Client: A leucine on one of the target's strands meets the binder through both its backbone and its side chain. The target is the cytotoxic translational repressor of a toxin-antitoxin stability system from Hyphomicrobiales, possibly just one domain of it.

Target sequence: MSVELSLTSTFEKSIKKLPPDRQKGVKSKLSLFLQNPKTNSLRYRVLEPFDDIFIINGKGGDRIILKRISDKEYEVLDVGPHDNVYRRWNRRSLAPA

Starting minibinder, 93 residues: SEEERLALAEAEEEVRRGFDDDDPAIQAALAQDIASILALARERGLRTEEEVARLVRRLRRERRGGVILFLENERQVRAFVRAVLRVRRRLEQ

Modelled complex:
Amino acid sequence: MSVELSLTSTFEKSIKKLPPDRQKGVKSKLSLFLQNPKTNSLRYRVLEPFDDIFIINGKGGDRIILKRISDKEYEVLDVGPHDNVYRRWNRRSLAPA
Amino acid sequence: SEEERLALAEAEEEVRRGFDDDDPAIQAALAQDIASILALARERGLRTEEEVARLVRRLRRERRGGVILFLENERQVRAFVRAVLRVRRRLEQ
């Protein structure tokens, strides 16, 4: 199953903050995602309490945040170390749905 | 088609040699994008290296697509475009 991505400005700013080897790792994982989002090494899962925000693993402790637009379209929202990404996104999820 | 799959596999090998990145995931995604860009180029009657490069640059500016979004410089764009045209040439034999 193949998908298409669109990149947000937040993602583009965040990936540039990573060292080059981790940037390459992010691109590698997104390349696997493009081919099959459910590839085991990605650990594709929803970010609770959202129903359309998903997380996959980058290199090492990095996490990549995606929004599912449709079955074949995802927007890449953000990337970064696990604690930083969860802190940023947990603040946004403090309001009840 | 089987002929198209073979041509794409050969283009993937060629891109690997010229791209200087042998990550299997990136190479597979490049092959997928080669097929997609070739289909668009055929649909729009784009035939030259410069015409196809302009298409790729536009898609990248629009921040939509697959692995072409991760090409870092003009050399990589040109290598990708040459691979698209090589596949086209093989299919036209």
């Amino acid at each position: 199953m193949s998908v298409e991505l669109s990149l947000t400005s937040t993602f583009e700013k965040s990936i540039k903050k990573l060292p080059p080897d981790r940037q390459k790792g992010v691109k590698s994982k997104l390349s696997l995602f493009l081919q099959n989002p459910k590839t085991n090494s990605l650990r594709y899962r929803v970010l609770e309490p959202f129903d359309d925000i998903f997380i996959i693993n980058g290199k090492g402790g990095d996490r990549i945040i995606l929004k599912r637009i449709s079955d074949k379209e995802y927007e890449v929202l953000d990337v970064g170390p696990h604690d930083n990404v969860y802190r940023r996104w947990n603040r946004r999820s403090l309001a009840p749905a | 088609s089987e002929e198209e799959r073979l041509a794409l596999a050969e283009a993937e090998e060629e891109v690997r040699r010229g791209f200087d990145d042998d990550d299997p995931a990136i190479q597979a995604a490049l092959a997928q994008d080669i097929a997609s860009i070739l289909a668009l180029a055929r649909e729009r009657g784009l035939r030259t290296e410069e015409e196809v490069a302009r298409l790729v640059r536009r898609l990248r500016r629009e921040r939509r697509g697959g692995v072409i979004l991760f090409l870092e410089n003009e050399r990589q764009v040109r290598a990708f475009v040459r691979a698209v045209l090589r596949v086209r040439r093989r299919l036209e034999q």

How do they fit together?

Consultant: All structures and binding effects here are computed, and none is measured. That leucine is target L7. In a binder loop, R63 and G65 form backbone hydrogen bonds with target L7 and L5, while L69, F70 and E72 add side-chain contacts. Binder D23 and the second helix meet the target helix around S28 and S31.

Client: The first variant is G66I, at a loop glycine that grazes target L34. What happens?

Consultant: Predicted binding is about the same, so the start remains the best design so far. The isoleucine rests against target L30 and L34, and binder I26 reaches target K24, but binder A25 loses its backbone hydrogen bond to target Q35. Gains and losses may cancel.

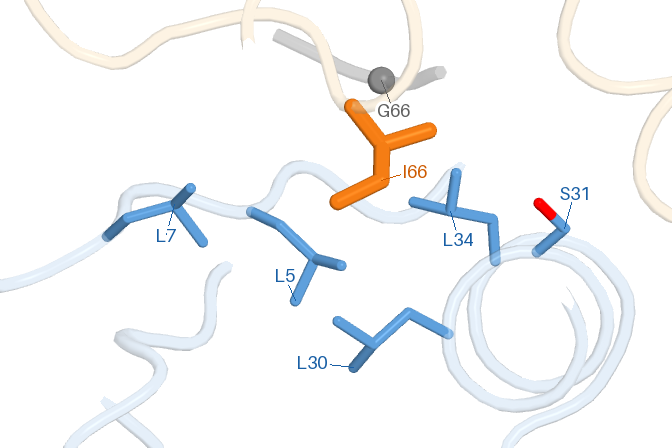
G66I near target L30 and L34, with the old side chain gray, the new one orange and target residues blue. Only one of the repeated predictions is pictured each time, with dashes for its possible hydrogen bonds; only those that persist from model to model count as bonds in the text.

Client: What about A25G, A29L and L69W? A25 contacts target L32 and Q35, A29 sits against target S31, and L69 against target L7.

Consultant: This is a much poorer predicted binder, with no reliable placement on the target. Glycine may loosen the helix and the larger residues may crowd the interface, but their effects cannot be separated.

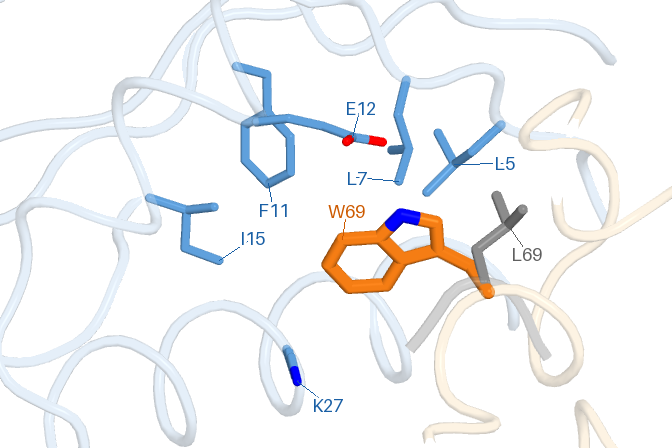
L69W near target L5, L7 and F11.

Client: And L69A alone, shortening that contact with target L7?

Consultant: It is expected to reduce affinity, and the docking becomes uncertain. Alanine probably cannot cover the target's leucine, giving up hydrophobic burial.

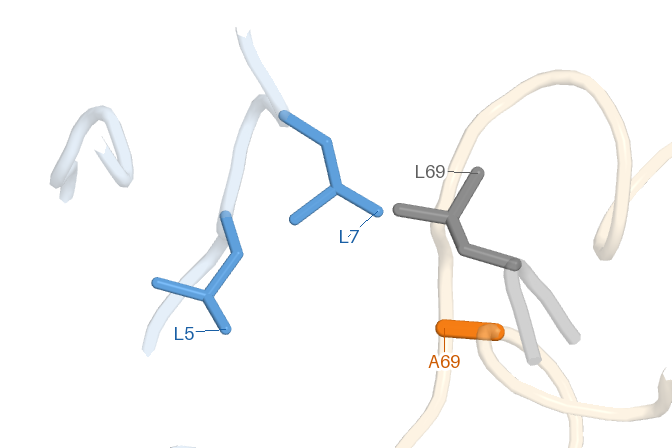
L69A beside target L5 and L7.

Client: Next come A29R, Q32N and E72P. A29 meets target S31, Q32 brushes target S2, L34 and Q35, and E72 forms a salt bridge with target K27.

Consultant: Together they are predicted to weaken binding, and no dependable complex emerges. Proline cannot keep the salt bridge and arginine may be too large, though neither is tested alone.

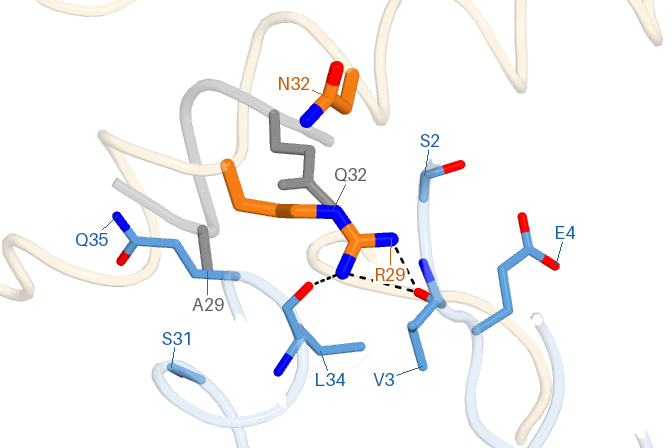
A29R and Q32N near target S31, L34 and Q35.

Client: R63 pairs its backbone with target L7, and its side chain lies against target E12 in a salt bridge. How does R63H fare?

Consultant: It is a poorer predicted binder whose position is unresolved. Histidine is shorter and mostly uncharged, so it probably cannot replace arginine's pairing with the glutamate.

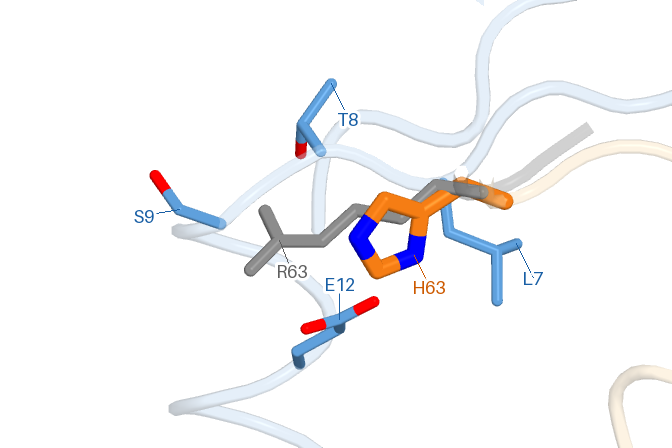
R63H near target L7 and E12.

Client: Q32 only skims target S2, L34 and Q35. What does Q32A do?

Consultant: The mutation is expected to reduce affinity, leaving the binding mode unclear. Such light contacts hardly explain that, though glutamine's polar reach may matter.

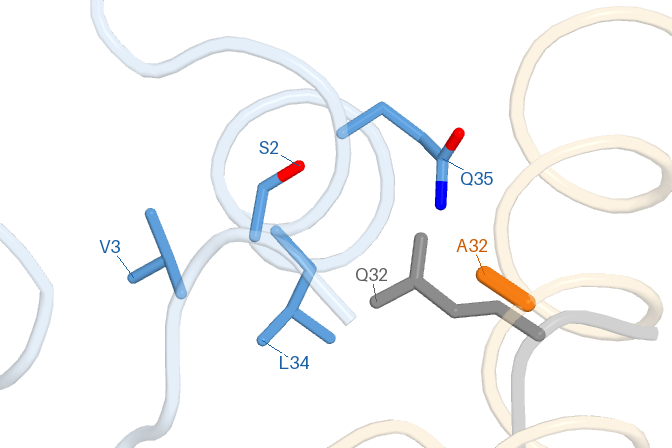
Q32A near target S2, L34 and Q35.

Client: Then D21S, A29L and R63Q? D21 grazes target K24, A29 meets target S31, and R63 holds target L7 and E12.

Consultant: The variant is predicted to weaken binding and has no trustworthy docked arrangement. Losing arginine's charge would fit the R63H result, but the other mutations may contribute.

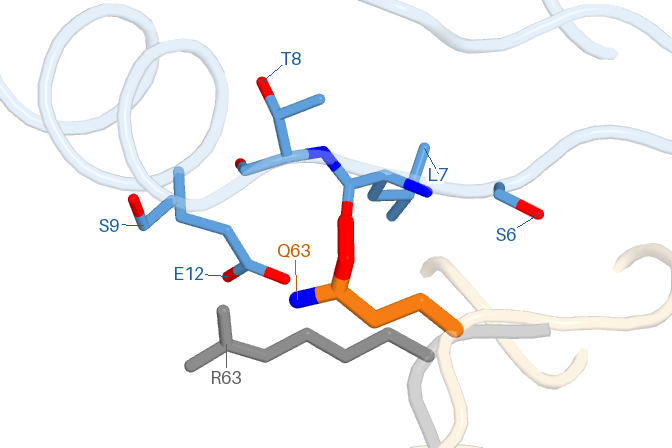
R63Q near target L7, S9 and E12.

Client: Suppose A29L comes with R63E and F70Y. Besides those contacts of A29 and R63, F70 lies against target K27 and L30.

Consultant: That is a far poorer predicted binder, with no settled orientation. Glutamate could repel target E12, and tyrosine's hydroxyl could be awkward to bury. The blame cannot be divided.

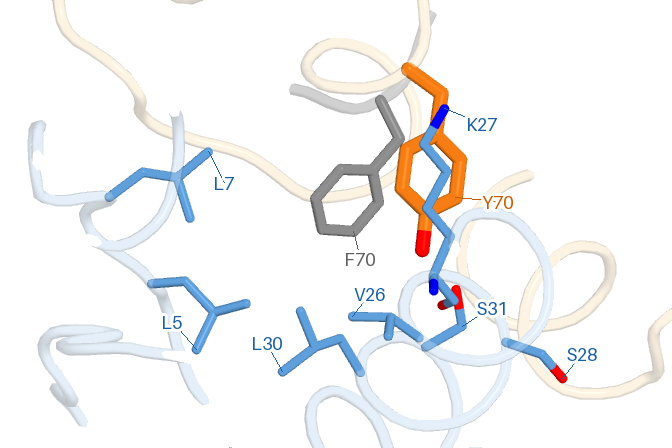
F70Y, laid onto the earlier design's pose, near target L7, K27 and L30.

Client: How about A29R, F70L and E72R, at the contacts with target S31, L30 and K27?

Consultant: They are expected to reduce affinity sharply, and the complex is poorly defined. Plausibly, arginine at 72 repels target K27 while leucine covers less surface than the ring, but no mutation is isolated.

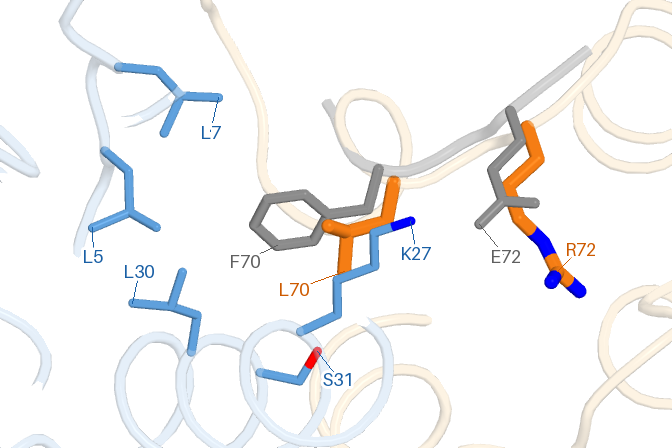
F70L and E72R, laid onto the earlier design's pose, near target K27 and L30.

Client: D23 hydrogen-bonds to target S28, A25 meets target L32 and Q35, and A29 meets target S31. What of D23S, A25L and A29T?

Consultant: The set is predicted to weaken binding, without a credible placement. Larger residues may push the helices apart, or serine may fall short of target S28.

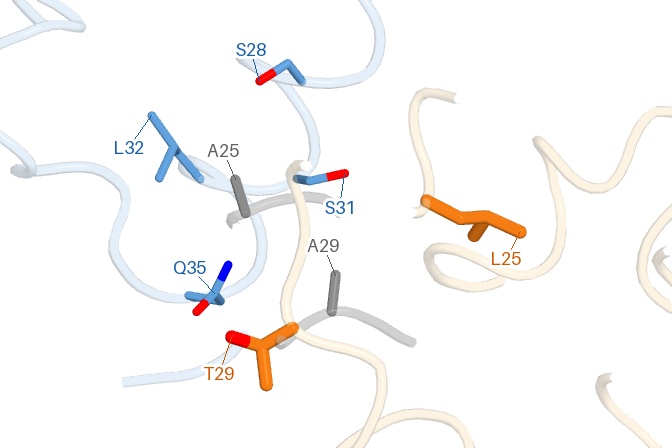
A25L and A29T, laid onto the earlier design's pose, near target S28, S31, L32 and Q35.

Client: Now R64E, G65K and F70H. R64 brushes target E4, L5 and S6, G65 pairs with the backbone of target L5, and F70 contacts target K27 and L30.

Consultant: This is a much poorer predicted binder, and its fit is undetermined. Possible causes include repulsion from target E4, crowding at the strand pairing and a polar ring on a hydrophobic patch.

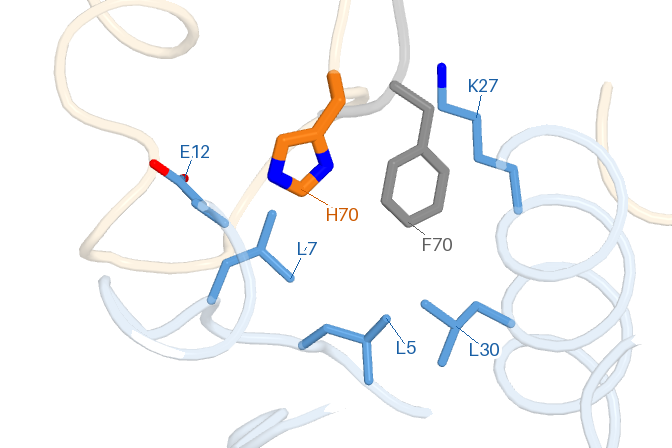
F70H, laid onto the earlier design's pose, near target L7, K27 and L30.

Client: And R64F alone, at that light contact with target E4, L5 and S6?

Consultant: It is expected to reduce affinity, with no reliable docking. A positive, flexible side chain probably suits the neighbourhood of target E4 better than a hydrophobic ring.

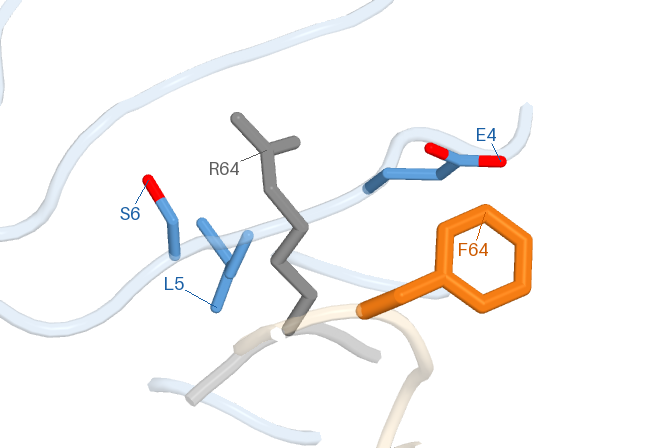
R64F beside target E4, L5 and S6.

Client: A53, in the binder's third helix, has no lasting target contact. What does A53L do?

Consultant: It is a better predicted binder and becomes the best design so far. The leucine also stays off the target, and binder A25 loses its hydrogen bond to target Q35, so contacts do not explain the gain. It may steady the binder's fold.

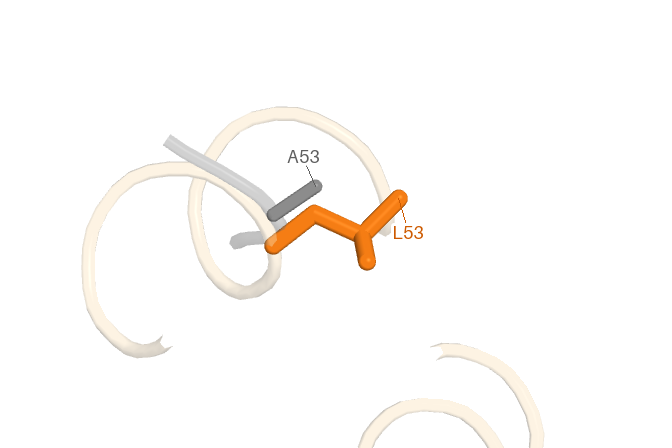
A53L, with no target residue close enough to be drawn.

Client: On that background, what about V67A? The valine lightly touches target S31 and L34.

Consultant: It is predicted to strengthen binding greatly, and joins A53L in the best design so far. Alanine just grazes target L34, and binder A25 regains its hydrogen bond to target Q35. Removing the branched side chain may let the loop and helix settle more comfortably.

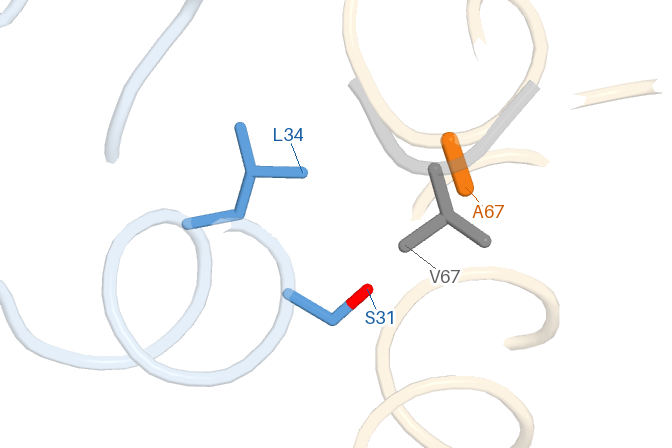
V67A beside target S31 and L34.

Client: Next are I26H, Q32L and D33W. In this design I26 lies against target K27 and S28, Q32 against target Q35, and D33 has no regular target partner.

Consultant: They are expected to reduce affinity greatly, and the placement becomes unreliable. Histidine may fit badly, leucine lacks glutamine's polar tip, and tryptophan adds bulk, so any could be responsible.

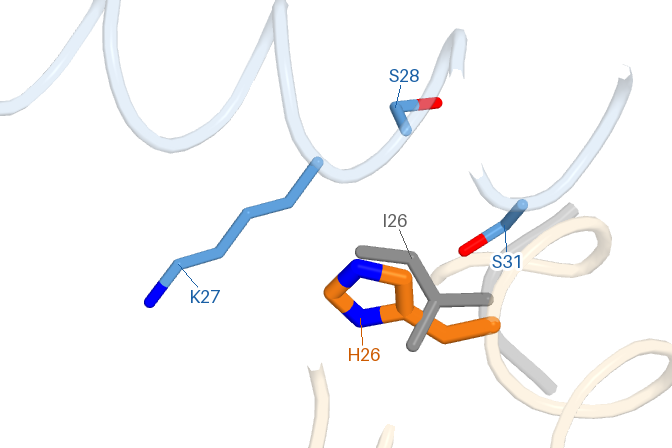
I26H near target K27, S28 and S31.

Client: What about E14Q, in the first helix and clear of the target?

Consultant: Predicted affinity is essentially unchanged, and the mutation is not kept. Glutamine makes no steady target contact either, so this charge seems to matter little.

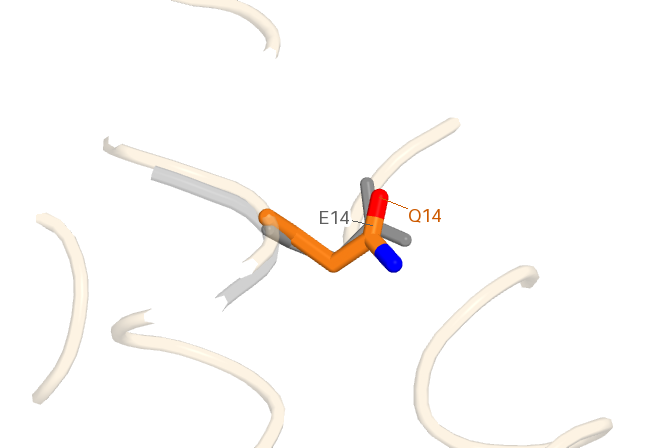
E14Q, with no target residue near enough to show.

Client: And I26L, A28K and D33A? I26 contacts target K27 and S28, binder A28 skims target Q35, and D33 stays off the target.

Consultant: The variant is a poorer predicted binder. Lysine now rests against target Q35, but leucine only brushes target S31, and alanine has no steady partner. Losing isoleucine's fit may outweigh the new contact, though that is not isolated.

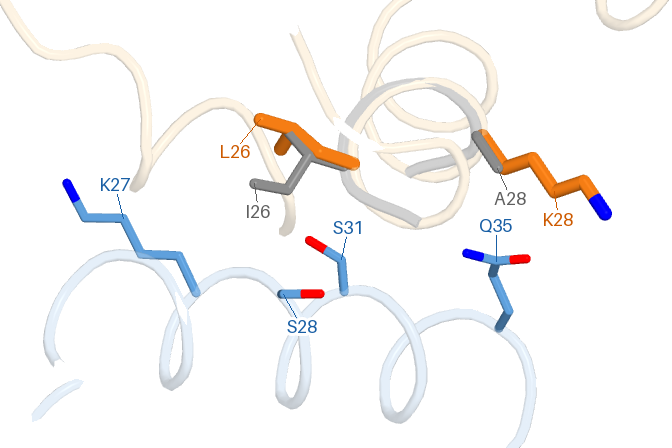
I26L and A28K near target K27, S28, S31 and Q35.

Client: L71 sits between F70 and E72 but has no lasting target contact. How does L71F fare?

Consultant: It is predicted to weaken binding severely. Phenylalanine also stays off the target, yet binder I26 loses its contact with target S28. The ring may disturb the internal packing that positions the interface.

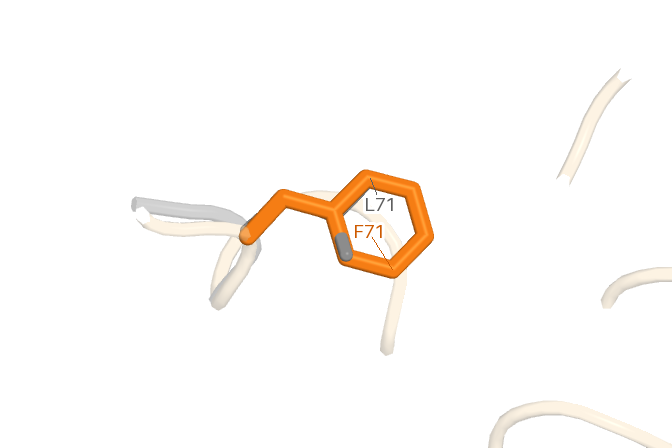
L71F, with no target residue within drawing range.

Client: What if E14Q comes with D22S and I68Y? D22 grazes target K24, while E14 and I68 have no steady target contact.

Consultant: The combination is expected to enhance affinity, and all three are kept. None of the new residues holds the target. Binder F70 gains contact with target L7, while binder R64 loses a salt bridge to target E4 and binder L69 loses contact with target L5. E14Q was neutral alone, which points tentatively to D22S or I68Y, perhaps through loop shape.

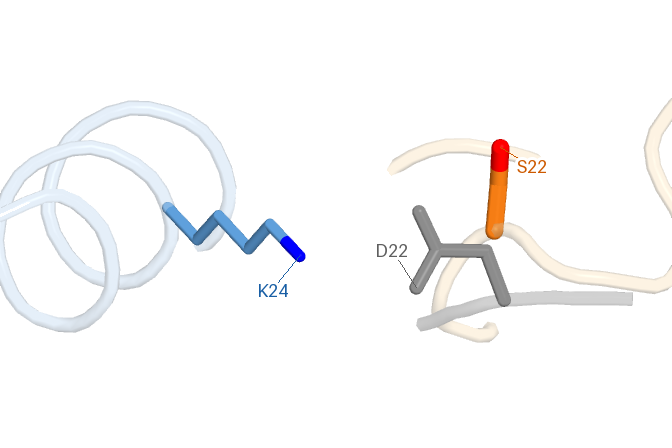
D22S near target K24.

Client: Which design is best overall?

Consultant: That last variant, carrying E14Q, D22S, A53L, V67A and I68Y. It is a far better predicted binder than the start, with a confidently modelled interface.

Final sequence: SEEERLALAEAEEQVRRGFDDSDPAIQAALAQDIASILALARERGLRTEEEVLRLVRRLRRERRGGAYLFLENERQVRAFVRAVLRVRRRLEQ

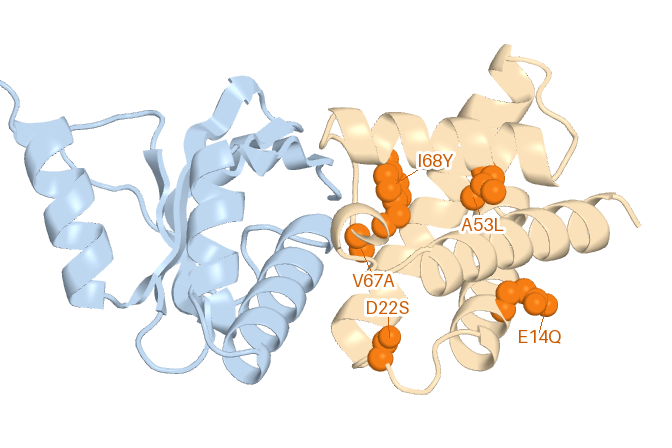
The whole final complex, with the target pale blue, the binder pale orange and side chains that differ from the start as orange spheres.

Client: So what does this target want from a binder?

Consultant: The predictions favor a loop that pairs its backbone with target L5 and L7, with arginine at binder 63 for target E12 and leucine at 69 covering target L7. Single mutations also support keeping R64 and Q32, the latter against target Q35.

The modelled interface further uses binder G65 at the strand, F70 against target L7, K27 and L30, E72 opposite target K27, D23 bonding to target S28, and the small A25 and A29 against the target helix. These were only changed in combinations, so their individual importance is less certain.

Around that core, the predictions favor alanine at binder 67 and leucine at 53 and 71. They argue against shrinking L69, placing phenylalanine at 64 or 71 and, more tentatively, reversing the paired charges or enlarging A29. The predicted gains come from residues that touch the target little or not at all, probably by helping the binder present its interface.